# Designing a minibinder against photoactive yellow protein

The target is photoactive yellow protein from Roseococcus, possibly a single domain of it.

Target sequence: MELIKFGNDHVDNLVSQDPARLDRLPFGAILVDRTGRVLKYNNMQAGLTGRTSGEVVGKNFFNDVAPCTKGHLFQGRFQQGVAQGSINAMFEYAFDYKMQPSKVRVHMKSTSIDEGIWIFIKRL

The starting binder has 63 residues: MNVEKMSDEEFDRELQKLAGSMGVGMSREEFYEKIFDFLMRYVLRMSDEHEDRFYDLAKRLDQ

Backbone model:
């Protein structure tokens, strides 16, 4: 089993080839479609937020799951990536976990496999 | 809630324990299981520098 470091540009391919890897990543992983609908949500992210995959899959990430990400710095980057057809960006952000902000590093990367956008989250 | 990062001293101790637990003749599967278990146990408490040192060690041990 290969170790996957946050920021690896091949995480999407590795997870596609072996879906069990999704829940063995040492960071949060969320796959959304072009409208922001949650397609996948791994165990690490569930542990960080206290919400299960079953609660969030099918909901809109920006409207329903993580409203703190609405704005030009996070959602705006996502929308630009959808409009351009690709994104591979890394940035820091303050996530609001149950009214307590936590600094995270975000890696937002489009994938051709599912025509979606991965949002990888590492707590800083 | 912010998780407090390990001190350099605590991290050094735990990393040294990991290195010392590696046996001659250990299978690659056993090796990666130990490495992965360490990573998952401490990932939220590692600084960027701790992570760099951890991945460096794992690479060196993975002959």
């Amino acid at each position: 089993m290969e170790l996957i470091k946050f920021g690896n540009d091949h995480v999407d391919n590795l997870v596609s080839q072996d879906p069990a890897r999704l829940d063995r990543l040492p960071f949060g992983a969320i796959l959304v479609d072009r409208t922001g609908r949650v397609l996948k949500y791994n165990n690490m992210q569930a542990g960080l937020t206290g919400r299960t995959s079953g609660e969030v899959v099918g909901k809109n990430f920006f409207n329903d799951v993580a409203p703190c990400t609405k704005g030009h710095l996070f959602q705006g980057r996502f929308q630009q990536g959808v409009a351009q057809g690709s994104i591979n960006a890394m940035f820091e952000y303050a996530f609001d976990y149950k009214m307590q902000p936590s600094k995270v590093r975000v890696h937002m990367k489009s994938t051709s496999i599912d025509e979606g956008i991965w949002i990888f989250i590492k707590r800083l | 809630m912010n998780v407090e990062k390990m001190s350099d001293e605590e991290f050094d101790r735990e990393l040294q324990k990991l290195a010392g637990s590696m046996g001659v003749g250990m299978s690659r599967e056993e090796f990666y299981e130990k490495i992965f278990d360490f990573l998952m146990r401490y990932v939220l408490r590692m600084s960027d520098e701790h992570e760099d040192r951890f991945y460096d060690l794992a690479k060196r041990l993975d002959q």

The site on the target comprises loop residues M1, L3, I4, K5, L25, P26 and L124, helical residues D23, R24, M44 and L48, and strand residues R105, K122 and R123. All structures and binding effects here are computed, not measured.

Each candidate mutates the binder and is compared with the baseline, the best design so far.

## 1. Y55->D

What does aspartate do at this position in helix 3?

Result: The modelled interaction gets much weaker. Binder Y55 lies against target L3 and K5, and with aspartate no reliable pose emerges. A short, charged side chain probably cannot replace the ring's broad surface, even with a lysine nearby.

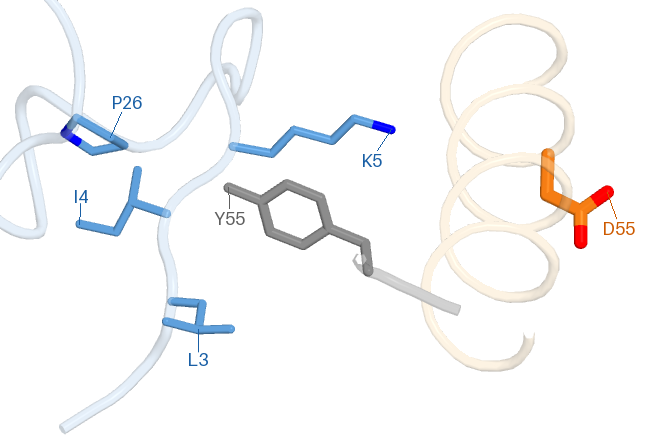
Y55->D overlaid on the baseline pose near target L3, I4, K5 and P26, with the old side chain gray, the new one orange and target residues blue. Each close-up shows one of several predicted models, with close polar atoms joined by dashes; only those that persist from model to model count as bonds in the text.

## 2. N2->E

How does a negative charge near the binder's N-terminus fare?

Result: It is predicted to be tolerated, with no clear gain, and the baseline stays. Binder N2 only grazes target P101, S102 and R123, and glutamate makes no lasting contact, suggesting a peripheral position. Contacts along helix 2 rearrange without net benefit.

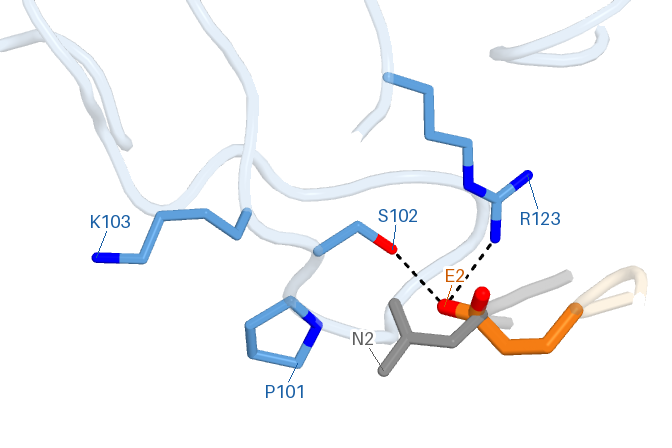
N2->E with target P101, S102, K103 and R123.

## 3. N2->L, F36->V and E51->L

What follows from aliphatic residues in the opening loop and helices 2 and 3?

Result: The combination is predicted to be damaging, and its pose is uncertain. In the baseline, binder F36 covers target M1 and L3, while binder E51 forms a salt bridge with target K122. Valine offers less surface and leucine no charge, so either could be responsible.

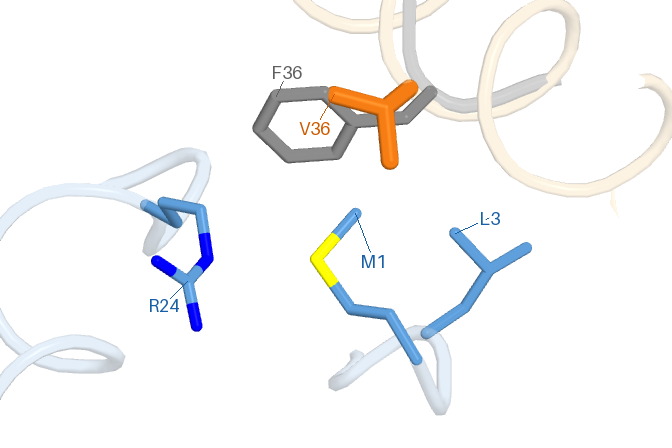
F36->V overlaid on the baseline pose near target M1, L3 and R24.

## 4. Y55->L

How does leucine compare with tyrosine here?

Result: The modelled interaction weakens sharply, leaving no dependable pose. Hydrophobicity alone seems insufficient: leucine lacks the flat ring that spans target L3 and K5.

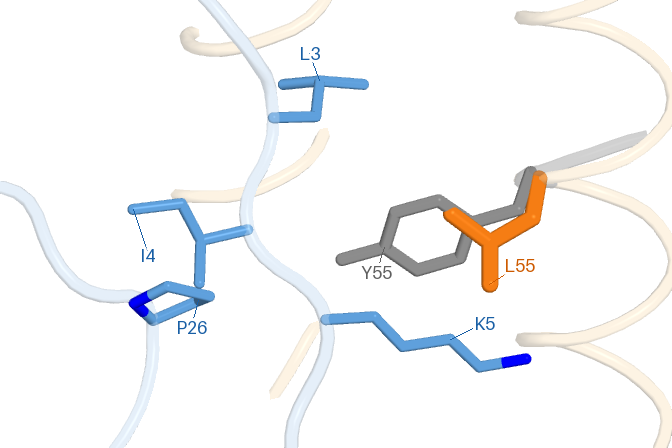
Y55->L overlaid on the baseline pose near target L3, I4, K5 and P26.

## 5. Y32->W and L39->F

What happens with larger side chains on helix 2?

Result: The pair is predicted to be severely damaging, with no convincing pose. Binder Y32 only brushes target M1, whereas binder L39 rests on target P26. Added bulk may crowd the interface, though neither mutation is tested alone.

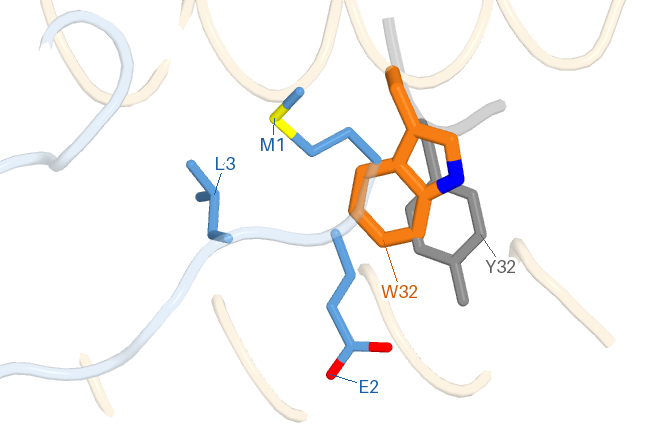
Y32->W with target M1, E2 and L3.

## 6. I35->L

What does exchanging isomers in helix 2 do?

Result: The modelled interaction gets much stronger, and this candidate becomes the baseline. Both residues touch target L3. Binder Y32 now meets target E2 and binder E33 pairs with target R24, while binder F36 leaves target M1 and binder V43 leaves target P26. The same shifts accompany N2->E, so they hardly explain the gain. Losing isoleucine's beta branch, which is less comfortable in a helix, may matter more.

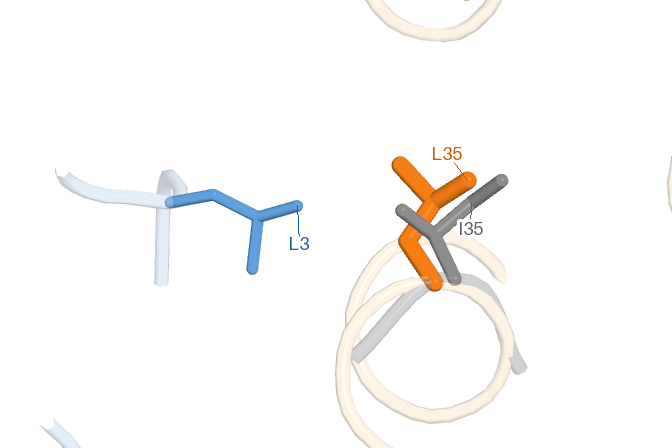
I35->L with target L3.

## 7. E51->R

What is the effect of reversing this charge in helix 3?

Result: It is predicted to be highly damaging, and the model finds no trustworthy pose. Binder E51 pairs with target K122. Arginine removes that attraction and presumably adds repulsion from a positive patch.

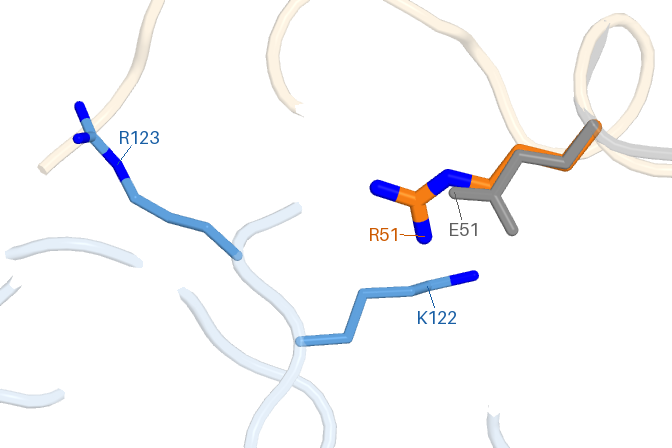
E51->R overlaid on the baseline pose near target K122 and R123.

## 8. M1->L and E51->K

How does lysine at 51 fare alongside a new first residue?

Result: The modelled interaction is far weaker, with no settled pose. In the baseline, binder M1 touches target L48 and makes backbone hydrogen bonds with target Q100 and R123. Its replacement may contribute, but the previous candidate points toward the reversed charge facing target K122.

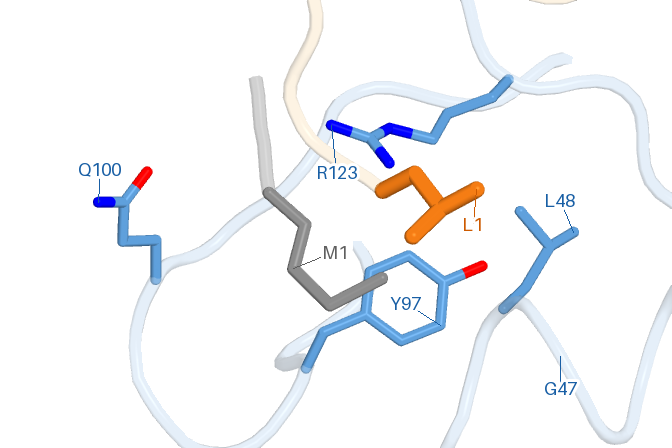
M1->L overlaid on the baseline pose near target L48, Q100 and R123.

## 9. M1->P and Y55->F

What comes of starting the chain with proline and removing a hydroxyl from helix 3?

Result: The pair is predicted to be advantageous, and both mutations carry forward. Binder F55 gives up tyrosine's hydrogen bond to the target I4 backbone but packs against I4 as well as L3 and K5. Binder P1 keeps only the backbone hydrogen bond with target R123. The ring appears to matter more than the hydroxyl, although the credit cannot be divided between the mutations.

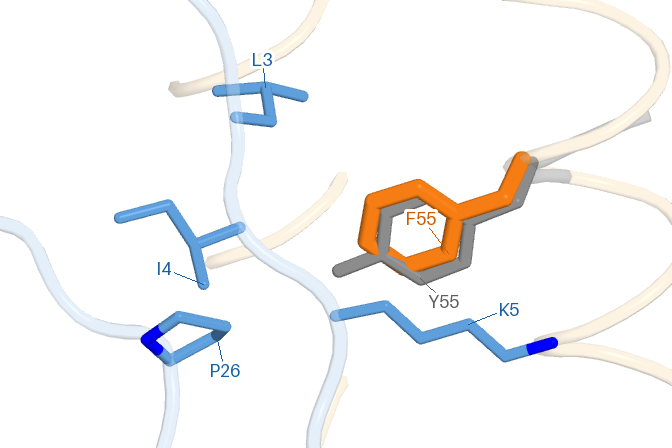
Y55->F with target L3, I4, K5 and P26.

## 10. E33->F and F55->N

What if helix 2 gains a ring and helix 3 loses one?

Result: The modelled interaction gets much weaker, and no clear pose remains. Phenylalanine cannot reproduce binder E33's salt bridge with target R24, and small, polar asparagine is a poor cover for target L3, I4 and K5. The latter fits the earlier ring losses at 55, but both mutations may contribute.

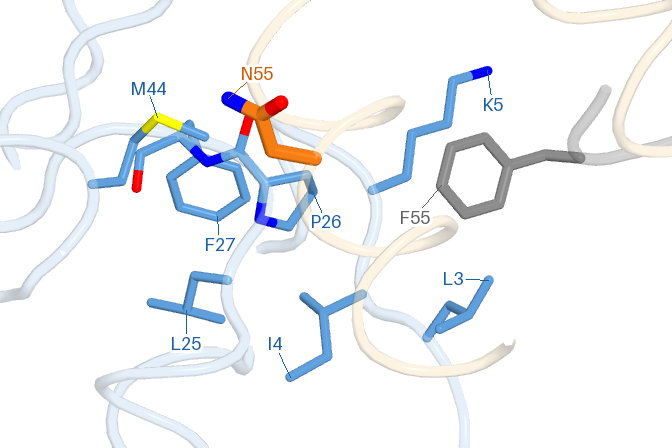
F55->N overlaid on the baseline pose near target L3, I4, K5 and P26.

## 11. V3->Q and D48->Y

How do these mutations in the opening loop and helix 3 fare?

Result: Together they are predicted to be very damaging, with the pose left unresolved. Binder V3 has only marginal contact with target R123, but binder D48 forms salt bridges with target R105 and K122. Replacing that acid with a bulky, neutral ring is the likelier cause.

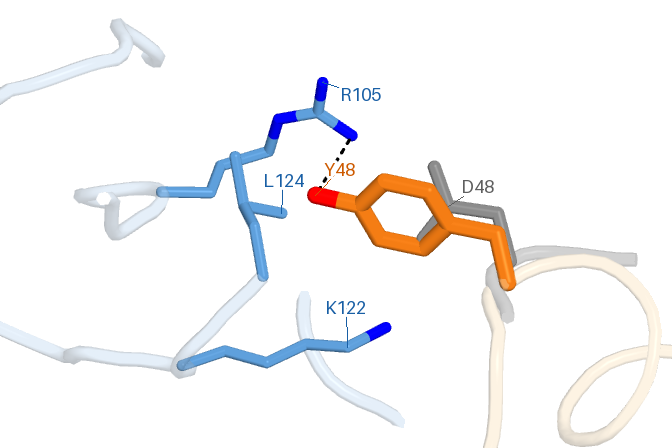
D48->Y with target R105, K122 and L124.

## 12. V3->L, F36->Q and L57->F

What happens when the opening loop and helices 2 and 3 change in this way?

Result: The modelled interaction gets stronger, and all three mutations enter the baseline. Binder L3 settles against target R123. Binder Q36 retains phenylalanine's contacts with target L3 and R24, and its amide adds a hydrogen bond to the R24 backbone. Position 57 makes no lasting target contact before or after.

Nearby, binder M40 trades target M44 for R24 and L25, binder L44 picks up target M44, and binder P1 loses its hydrogen bond. No single mutation can be credited.

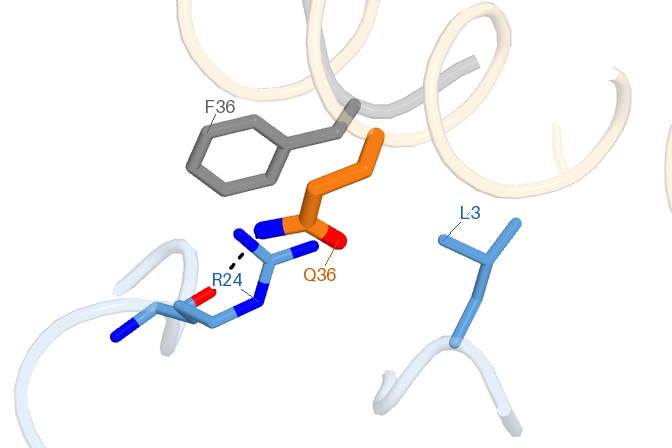
F36->Q with target L3 and R24.

## 13. L44->I, F54->V and F55->R

What follows from replacing a helix 2 leucine and neighbouring helix 3 rings?

Result: The modelled interaction weakens greatly, and the binder shifts position. Binder V54 scarcely reaches target L3. Binder R55 still touches target K5 and hydrogen-bonds to the L3 backbone, but loses the ring's packing on L3 and I4. Binder I44 keeps target L48 but loses target M44, and binder E33 separates from target R24. New contacts in the shifted pose apparently cannot compensate.

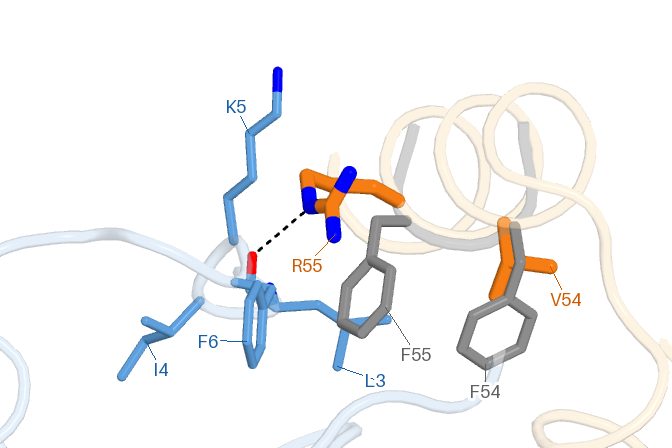
F55->R and F54->V near target L3, I4, K5 and F6, with the old binder overlaid on the new pose.

## 14. M40->S

What does serine do at this position in helix 2?

Result: This single mutation is predicted to be strongly damaging. Binder M40 stretches across target R24, L25 and P26, whereas serine holds none of them. Binder L44 also loses target M44. Methionine's long, flexible, nonpolar chain seems to fill a space that serine leaves empty.

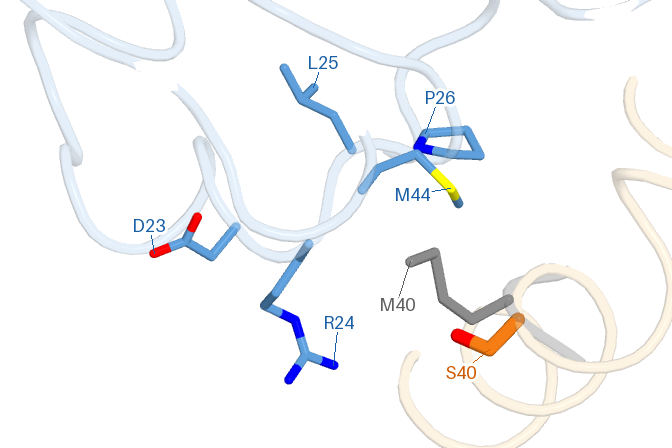
M40->S with target R24, L25, P26 and M44.

## 15. L39->W and F54->M

How does enlarging a helix 2 residue combine with methionine in helix 3?

Result: The modelled interaction is much weaker. Binder W39 reaches target L3 and I4 in addition to P26, but binder M54 only skims target L3. Binder M40 loses target R24 and L25, and binder F55 loses target I4. Tryptophan may gain its contacts by displacing its neighbours, though the missing ring at 54 could also be responsible.

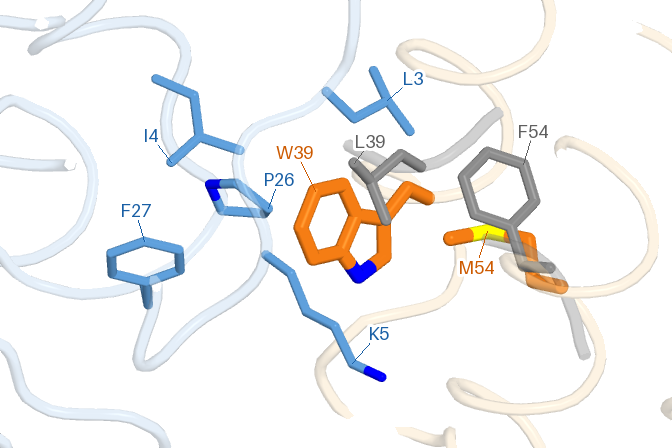
L39->W and F54->M with target L3, I4, K5 and P26.

## 16. Q36->I and D52->E

What about a branched residue in helix 2 and a longer acid in helix 3?

Result: The predicted damage is large. Binder I36 keeps target L3 but loses both the packing and the hydrogen bond with target R24. Binder E52 fails to maintain aspartate's salt bridge with target K5, suggesting that length matters as well as charge. The two effects cannot be separated.

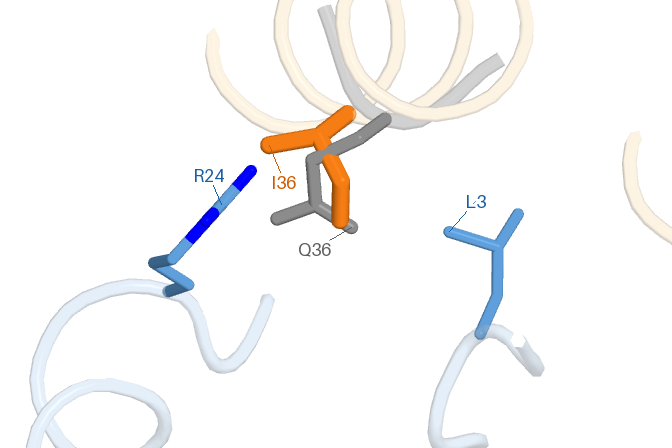
Q36->I with target L3 and R24.

## 17. D52->S, F54->I and F55->M

What happens when three nearby helix 3 residues change together?

Result: The modelled interaction gets far weaker, with no credible pose. The mutations remove the acid paired with target K5 and the rings covering target L3, I4 and K5. Nonpolar replacements may not reproduce the rings' shape, but the lost charge could matter too.

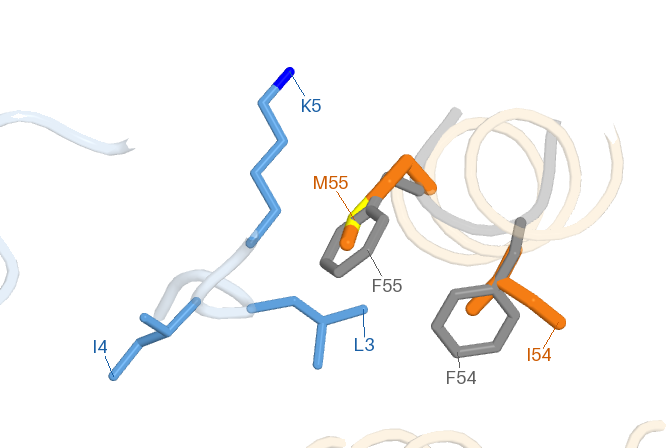
F55->M and F54->I with target L3, I4 and K5.

## 18. Y32->F, E33->D and L44->F

How do these substitutions along helix 2 fare?

Result: They are predicted to be heavily damaging. Binder F32 extends its contact from target M1 to E2 and L3, and binder F44 keeps target M44 and L48. However, binder D33 loses the salt bridge with target R24, perhaps because it is too short. Binder Q36 no longer packs against R24, and binder L3 leaves target R123. The loosened hold on R24 is a plausible cause, though it is not isolated.

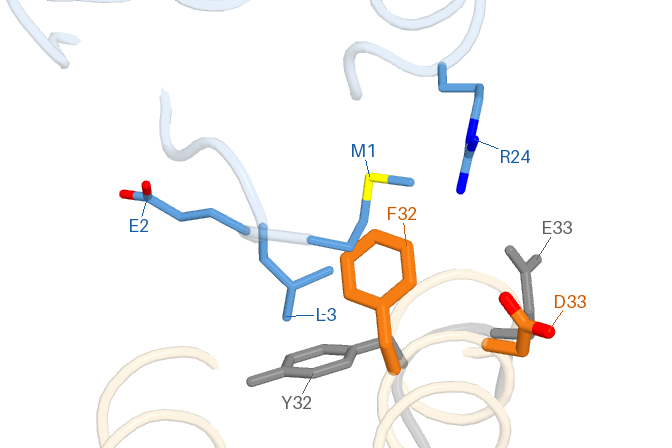
Y32->F and E33->D with target M1, E2, L3 and R24.

## 19. L35->N

What does a polar residue do at this position in helix 2?

Result: Asparagine is predicted to be tolerated, and the baseline keeps leucine. Binder N35 still touches target L3, though binder Q36 stops packing against target R24. Asparagine, like leucine, branches one carbon farther out than isoleucine, so shape may count for more than hydrophobicity here.

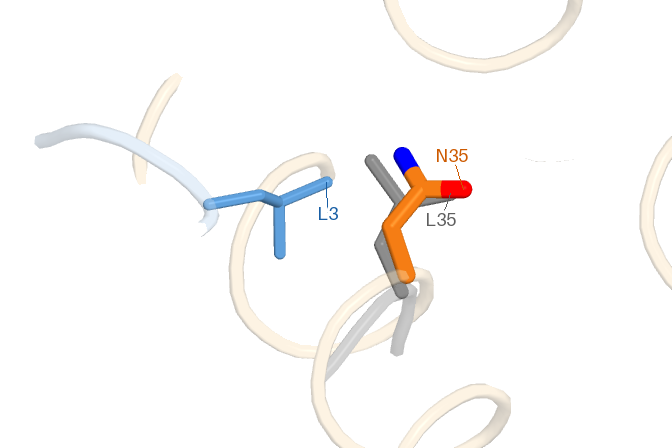
L35->N with target L3.

## The final design

Candidate 12 is the best overall, carrying M1->P, V3->L, I35->L, F36->Q, Y55->F and L57->F. Its interface is modelled with confidence, and its predicted interaction is much stronger than that of the starting binder.

Final sequence: PNLEKMSDEEFDRELQKLAGSMGVGMSREEFYEKLQDFLMRYVLRMSDEHEDRFFDFAKRLDQ

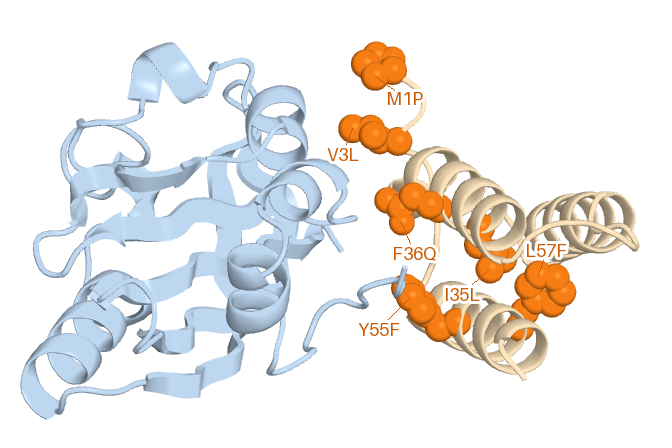
The final complex, with the target pale blue, the binder pale orange and side chains that differ from the start as orange spheres.

## What this target wants from a binder

The predictions favor nonpolar packing on target L3, I4, K5 and R24 through P26, flanked by acids. Binder position 55 wants an aromatic ring and position 40 a long, nonpolar chain such as methionine. Phenylalanine at 54 and leucines at 39 and 44 also look worth keeping, although they change only alongside other mutations.

At binder position 35, leucine is favored over isoleucine, and asparagine is tolerated. Glutamine at 36 combines packing with a hydrogen bond to the target R24 backbone, but its benefit is seen only as part of a group.

The favored acids are binder E33 for target R24, binder D48 for target R105 and K122, binder E51 for target K122, and binder D52 for target K5. Only E51 is tested alone.

The predictions argue against a positive charge at binder position 51, a small residue at 40 or loss of the ring at 55. More tentatively, they discourage extra bulk at 39 and changes in acid length at 33 and 52. New contacts appear to be of little use when established ones are lost along the way.